The target is the transcriptional regulator MraZ from Zetaproteobacteria.

Target sequence: MFQGEFSNNMDEKGRVSIPAAFRDVLKSCHAEGDIIITRTPHYRCLVAYPIREWKRLQKRISTTQPSKELRAYKHIVFSSAQEFLPDRQGRVLLSPALRDYASLVRNAQFVGDGETFQIWDKEAWSKQLEASLELAQDFELGL

Starting nanobody sequence: QVQLQESGGGLVQPGGSLRLSCAASGTIFSESQMGWYRQAPGKERELVASIRADDYADYAESVEGRFTISRDNVKNTLYLQMNSLKPEDTAMYYCRDITAMSWGQGTQVTVSS

Predicted structure:
């Protein structure tokens, strides 16, 4: 379960550390340390999938009825998907294409989203969080 | 479509050396994290060494100090220099483009007297 928000700086080459809390989740909940990072069509951010969750996504897509919307989703999510093997300090080297999509230059925000986590430009995340707060003020979860 | 072709395997005596090569096409090689994996009979495939696009290399404990991974981004070729070979290094060795999630066909390395 990925939870919380963490900031890490990315260097000029695209090297950035995955937060220790998220690395702990990968170690304890997933046999492989590798992750798949790709785009999401919903925001200008990246999503990181543990290998098991990536396989679940592939299975779900293979059983989804074909449509022009599904094809567009696959273009965004599958064509840019890259696997990363973090180094001993938990760092990955993000490609220029992935960095450009999320406008990642220096300050990256890692945001837990349950079974996956997101990578945002920190300023963009702050704006999204404010927008989410506005929408959620009147929402009541029926528990 | 990524294509990876390994070469350089063979039979060698203990203490000997081999250099594996992997020619890559259909990928942006200069941006890929690359790796060498091996699989001995009856065992699971294991990572031997990896190298990032920025040339950061990492090694399995069993081969550190004996094996050297390197890359040539002009020729789109990955290398593994294997020195001080031991019988336990006997395996099928696979080139992998980790970033593109693609495997080569493998080259056999056999270390025996």
């Amino acid at each position: 379960m990925f939870q919380g928000e963490f900031s890490n700086n990315m260097d000029e080459k695209g090297r950035v550390s995955i937060p220790a809390a998220f690395r702990d989740v990968l170690k304890s909940c997933h046999a492989e340390g590798d992750i798949i990072i790709t785009r999401t069509p919903h925001y200008r951010c990246l999503v990181a999938y543990p290998i098991r969750e990536w396989k679940r996504l592939q299975k779900r897509i293979s059983t989804t009825q074909p449509s022009k919307e599904l094809r567009a989703y696959k273009h965004i999510v599958f064509s840019s998907a890259q696997e990363f093997l973090p180094d001993r300090q938990g760092r990955v080297l993000l490609s220029p294409a992935l960095r450009d999509y999320a406008s990642l230059v220096r300050n990256a925000q890692f945001v837990g989203d349950g079974e996956t986590f997101q990578i945002w430009d920190k300023e963009a995340w702050s704006k999204q969080l404010e927008a989410s707060l506005e929408l959620a003020q009147d929402f009541e979860l029926g528990l | 479509q990524v294509q990876l072709q390994e070469s350089g395997g063979g039979l060698v005596q203990p203490g000997g050396s081999l250099r594996l090569s992997c020619a890559a096409s259909g990928t942006i090689f200069s941006e890929s994290q690359m790796g060498w994996y091996r699989q001995a009979p009856g065992k699971e495939r294991e990572l031997v060494a990896s190298i990032r696009a920025d040339d950061y290399a990492d090694y399995a404990e069993s081969v550190e100090g004996r094996f050297t991974i390197s890359r040539d981004n002009v020729k789109n070729t990955l290398y593994l220099q294997m020195n001080s070979l031991k019988p336990e290094d006997t395996a099928m060795y696979y080139c992998r483009d980790i970033t593109a999630m693609s495997w080569g066909q493998g080259t056999q390395v056999t270390v025996s007297s």

All structures here are computed models of the complex, and the binding outcomes are predictions drawn from them, not measurements.

What does Ile98Val do in the nanobody's CDR3?

It is predicted to weaken binding greatly. Ile98 rests against the target's Glu83, and with valine the nanobody can no longer be placed reliably on MraZ. Valine is just one carbon smaller, which suggests that this spot needs a close fit.

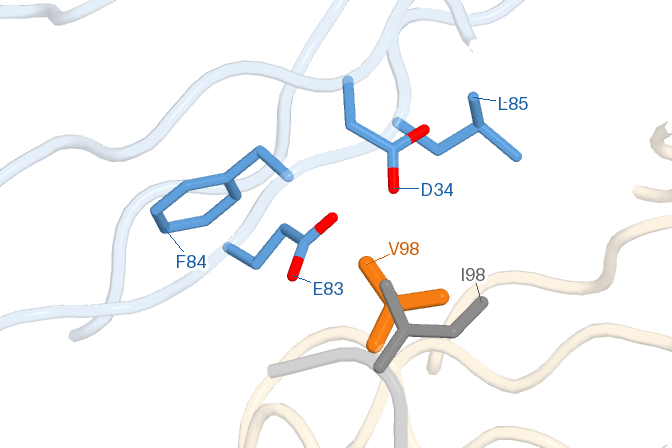
Ile98Val is shown with the old side chain in gray, the new one in orange, and target residues Asp34, Glu83, Phe84 and Leu85 in blue. These views use one predicted model apiece and draw its polar contacts as dashes; the description keeps to bonds found in a majority of the models.

How does Ala53Leu, in CDR2, compare with the starting design?

This mutant is a far poorer predicted binder. Ala53 only grazes the target's Leu93, and the leucine version yields no trustworthy complex. There may be too little room for a larger side chain.

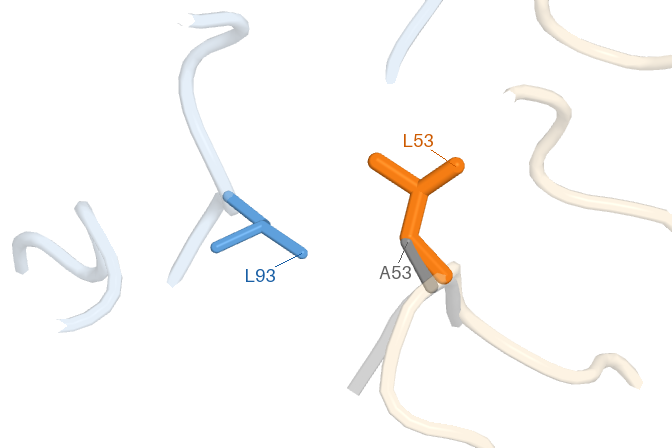
Ala53Leu is shown with the target's Leu93.

What happens when Arg52Asp reverses a charge in CDR2?

The change is predicted to strengthen binding, and this mutant becomes the current lead. Arg52 forms a salt bridge with the target's Asp87 but sits near its positively charged Arg15 and Arg91. Aspartate instead pairs with Arg15 and lies against the target's Leu93, probably turning repulsion into attraction. Elsewhere, the binder's Leu47 now meets the target's Leu85, and the binder's Asp54 leaves Leu93 and gains a salt bridge with the target's Lys13.

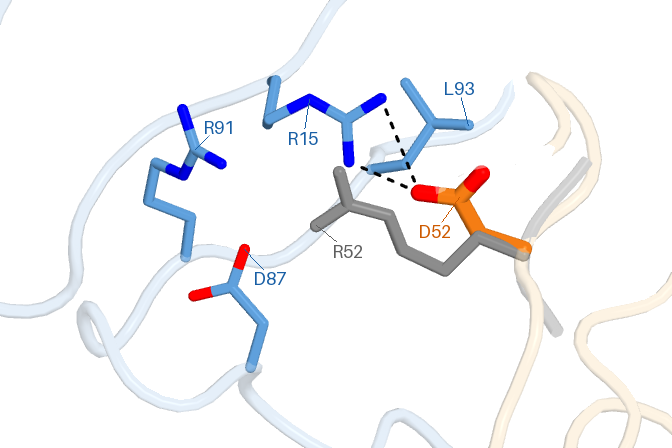
Arg52Asp is shown with target residues Arg15, Asp87, Arg91 and Leu93.

How does the current lead respond to Asp58Glu in CDR2?

It becomes a much poorer predicted binder, so Asp58 stays. The aspartate touches the target's Asp87 and holds its Arg88 through both a salt bridge and a hydrogen bond to the arginine's backbone. Glutamate keeps the charge, yet this mutant has no dependable bound position, and the contacts do not explain why.

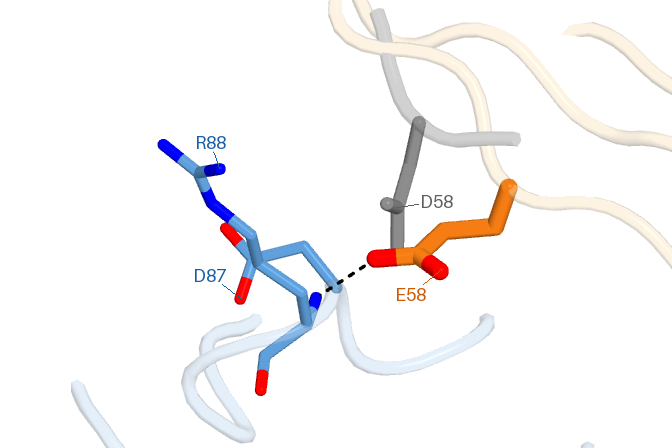
Asp58Glu is shown with the target's Asp87 and Arg88.

What comes of Tyr59Asp+Thr99Asn, which alters CDR2 and CDR3 together?

The pair makes a better predicted binder, and both changes join the current lead. Tyr59 hardly reaches the target's Arg88, whereas Asp59 forms a salt bridge with it and a hydrogen bond through its own backbone. Asn99 preserves threonine's packing against the target's Gln82 and its backbone-to-backbone hydrogen bond with Glu83, and adds a side-chain bond to that same backbone.

Meanwhile, the binder's Glu64 and Arg96 lose their salt bridges to the target's Arg88 and Asp34, respectively, and the binder's Met101 leaves Gln82. The new polar contacts seem to outweigh these losses, though neither change can be credited alone.

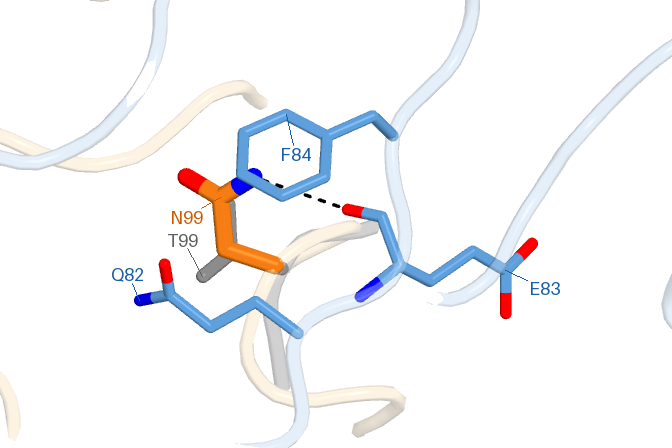
Thr99Asn is shown with target residues Gln82, Glu83 and Phe84.

What if that CDR3 position takes a positive charge, as in Asn99Lys?

This is predicted to weaken binding sharply. Asn99 fits against the target's Gln82 and bonds to the backbone of Glu83, while the lysine mutant gives no convincing complex. A long, charged chain probably cannot reproduce the amide's close fit, even with an acidic residue nearby.

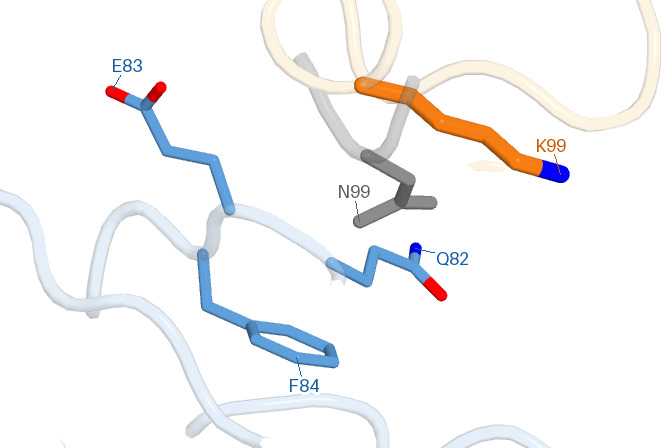
Asn99Lys appears with the target's Gln82, Glu83 and Phe84.

How does an aromatic ring fare in CDR2 with Asp52Phe?

The mutant is a poorer predicted binder than the current lead. Phenylalanine lies against the target's Arg15, Asp87, Val92 and Leu93, but the salt bridge from position 52 to Arg15 is gone. Broader packing apparently does not make up for the missing charge pair.

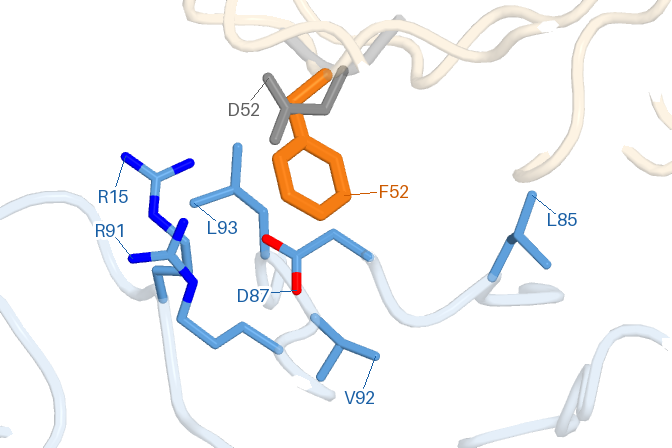
Asp52Phe is shown with target residues including Arg15, Asp87, Val92 and Leu93.

What is the effect of Asp58Tyr, further along the same loop?

A far poorer predicted binder results. Asp58 engages both the side chain and the backbone of the target's Arg88, and with tyrosine the nanobody's placement becomes uncertain. Lost charge, added bulk or both could be responsible.

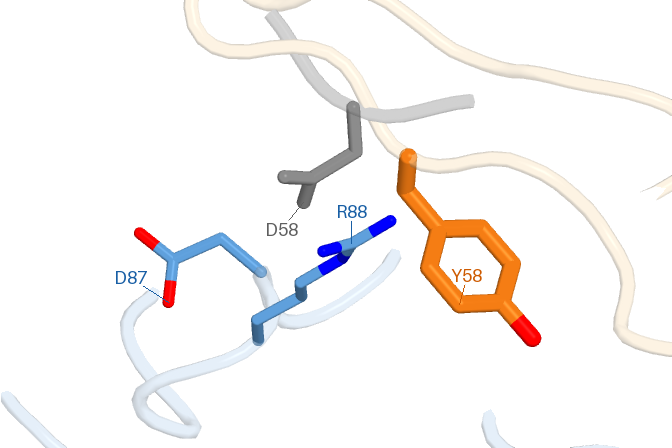
Asp58Tyr appears with the target's Asp87 and Arg88.

Where does Tyr56Pro, also in CDR2, leave the design?

It is predicted to weaken binding severely. Tyr56 leans on the target's Asp87, and no reliable complex emerges with proline. Proline both removes the aromatic ring and restricts the backbone, so the cause may be loop shape as much as the lost contact.

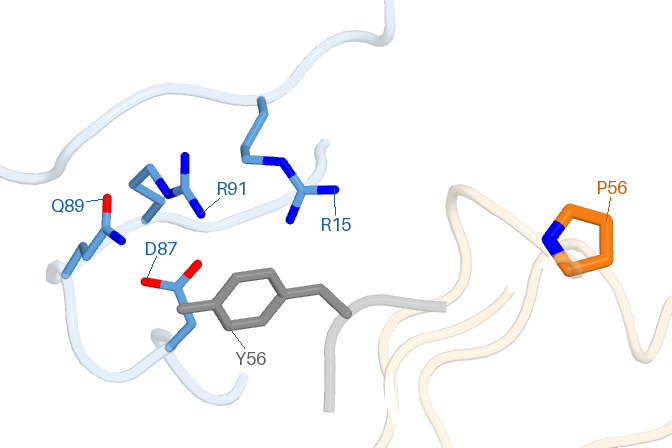
Tyr56Pro is laid onto the earlier design's pose, with target residues Arg15, Asp87, Gln89 and Arg91.

What does a smaller polar residue do in CDR3, with Asn99Ser?

Serine makes a poorer predicted binder. The backbone-to-backbone hydrogen bond with the target's Glu83 survives, but the side-chain bond to it and the packing against Gln82 disappear. The binder's Arg96 regains its salt bridge with the target's Asp34, evidently without compensating. Serine seems too short to do asparagine's job.

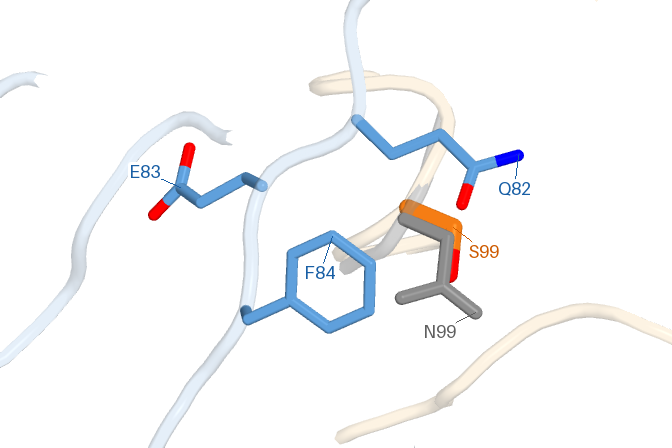
Asn99Ser is shown with target residues Gln82, Glu83 and Phe84.

How does Met101Arg in CDR3 compare with the current lead?

It is predicted to weaken binding. Methionine rests against the target's Glu83, and arginine keeps that contact, adds a salt bridge to it and reaches the target's Ile36. These gains do not explain the outcome. One possibility is that drawing a charged group out of water costs more than the new pairing returns.

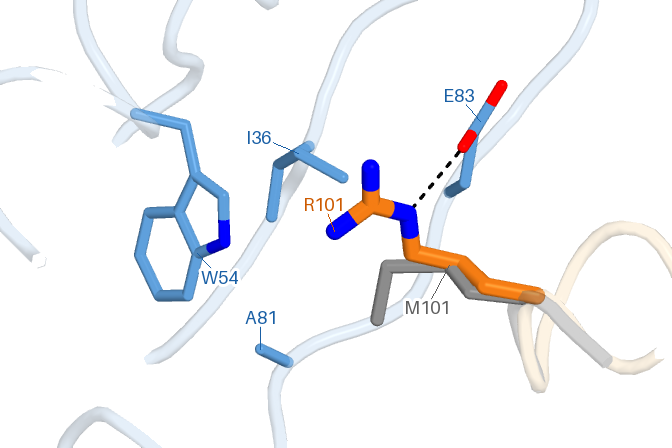
Met101Arg appears with the target's Ile36, Trp54, Ala81 and Glu83.

What follows when Ile98Gln puts an amide into CDR3?

The mutant is a much poorer predicted binder. In the current lead, Ile98 nestles against the target's Glu83, Phe84 and Leu85, whereas glutamine leaves the bound arrangement in doubt. A flexible polar side chain is probably ill suited to this partly hydrophobic patch.

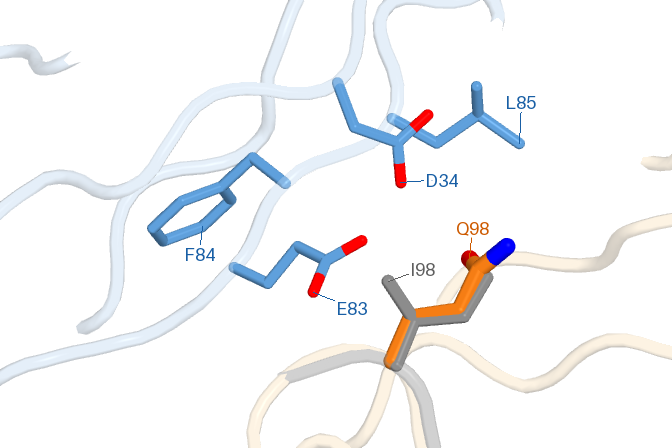
Ile98Gln is laid onto the earlier design's pose, with target residues Asp34, Glu83, Phe84 and Leu85.

What about Asp52Ala+Ile98Phe, spanning CDR2 and CDR3?

Together they are predicted to weaken binding greatly. Ala52 forms no salt bridge and only brushes the target's Arg15 and Leu93. Phe98 touches the target's Glu83 and Leu85 but misses Phe84, and the binder's Asn99 loses its hydrogen bonds to Glu83. The binder's Asp54 and Tyr56 pick up packing against Leu93 and Arg15, respectively. The larger ring may push CDR3 out of line, but the effects of the two changes cannot be separated.

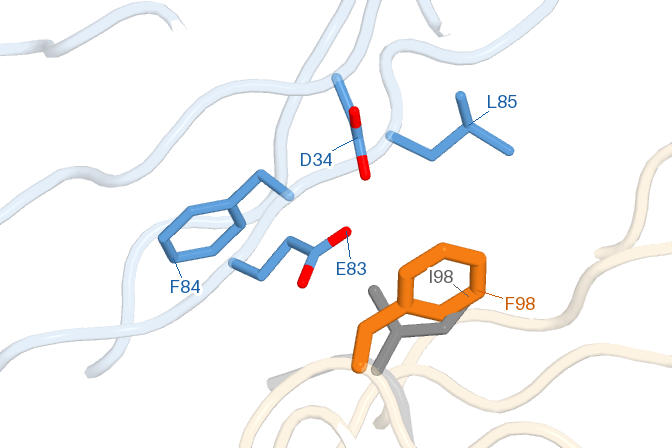
Ile98Phe is shown with target residues Asp34, Glu83, Phe84 and Leu85.

What happens when Asp54Leu makes a CDR2 position hydrophobic?

Predicted binding stays about the same, and the current lead keeps Asp54. Leucine gives up the salt bridges to the target's Lys13 and Arg15, remains against Lys13 and adds contact with Leu93. Nonpolar packing may roughly offset the lost charge pairs.

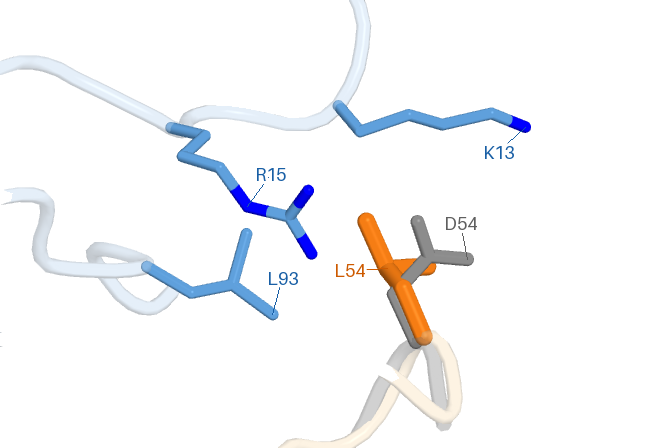
Asp54Leu appears with the target's Lys13, Arg15 and Leu93.

And how does Asp54Thr fare at the same position?

It is a comparable predicted binder and is not carried forward. In place of aspartate's salt bridges, threonine offers a hydrogen bond to the target's Arg15 while touching Lys13 and Leu93. This position appears able to use charged, polar or nonpolar contacts to similar effect.

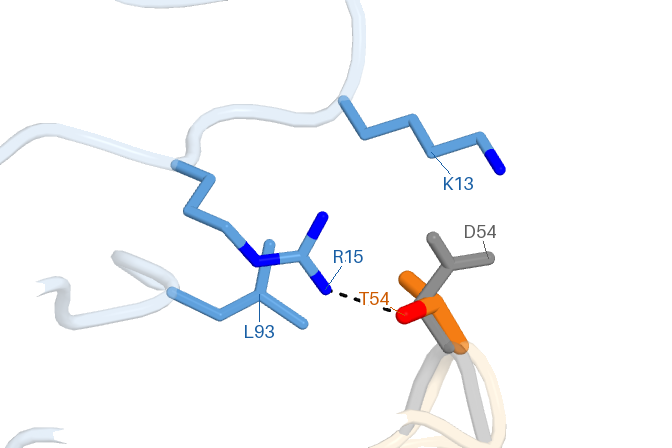
Asp54Thr is shown with target residues Lys13, Arg15 and Leu93.

What does Asp58Glu do now that the current lead carries Tyr59Asp+Thr99Asn?

This time it is predicted to strengthen binding, and the mutant becomes the current lead. Glu58 keeps aspartate's packing and salt bridge with the target's Arg88, along with the hydrogen bond to its backbone. It also lies against the target's Asp87, despite their like charges. The contacts do not fully explain the reversal from the earlier mutant. Perhaps Asp59, Asn99 or both settle the nanobody so that the longer side chain fits.

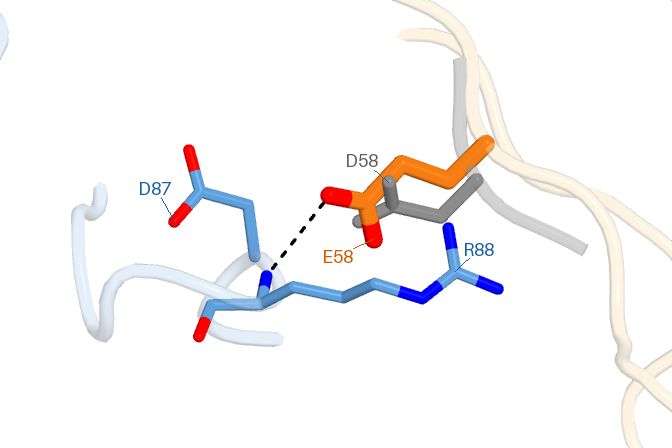
Asp58Glu appears with target residues Asp87 and Arg88.

Which design comes out best overall?

The nanobody carrying Arg52Asp+Asp58Glu+Tyr59Asp+Thr99Asn does. It is a far better predicted binder than the starting design, and its interface is modeled with confidence.

Final sequence: QVQLQESGGGLVQPGGSLRLSCAASGTIFSESQMGWYRQAPGKERELVASIDADDYAEDAESVEGRFTISRDNVKNTLYLQMNSLKPEDTAMYYCRDINAMSWGQGTQVTVSS

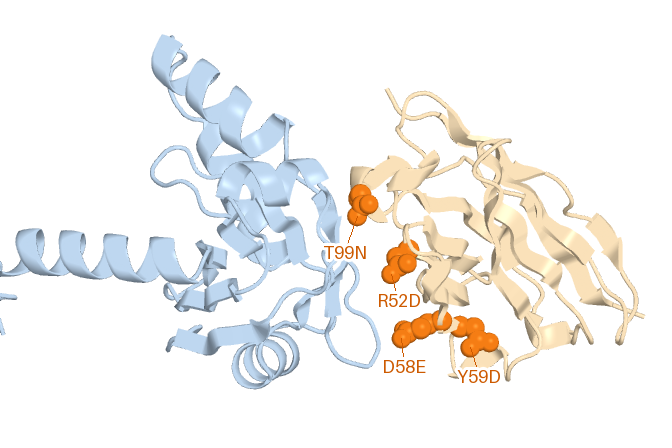
The whole final complex is shown with the target in pale blue, the binder in pale orange and the side chains that differ from the start as orange spheres.

What does MraZ want from a binder?

In CDR2, the predictions favor acidic residues facing the target's arginines: Asp52 at Arg15, and Glu58 at Arg88, supported by the backbone of Asp59. Glutamate is preferred at 58 only with Tyr59Asp+Thr99Asn present, so a change rejected in one background can merit retesting in another. The binder's Tyr56 covers the target's Asp87, while position 54 accepts aspartate, leucine or threonine about equally.

In CDR3, they favor a close fit along the target's stretch from Gln82 to Leu85, with isoleucine at 98 for packing, asparagine at 99 for hydrogen bonds to the Glu83 backbone, and methionine over arginine at 101. Around these, the binder's Arg96 pairs with the target's Asp34 and Glu83, and the binder's Gln33 and Leu47 meet Leu85, although these positions are untested.

The predictions argue against arginine or phenylalanine at binder position 52, leucine at 53, proline at 56, tyrosine at 58, valine or glutamine at 98, and lysine or serine at 99. Overall, they favor side chains matched in charge and shape over those that simply touch more of the target.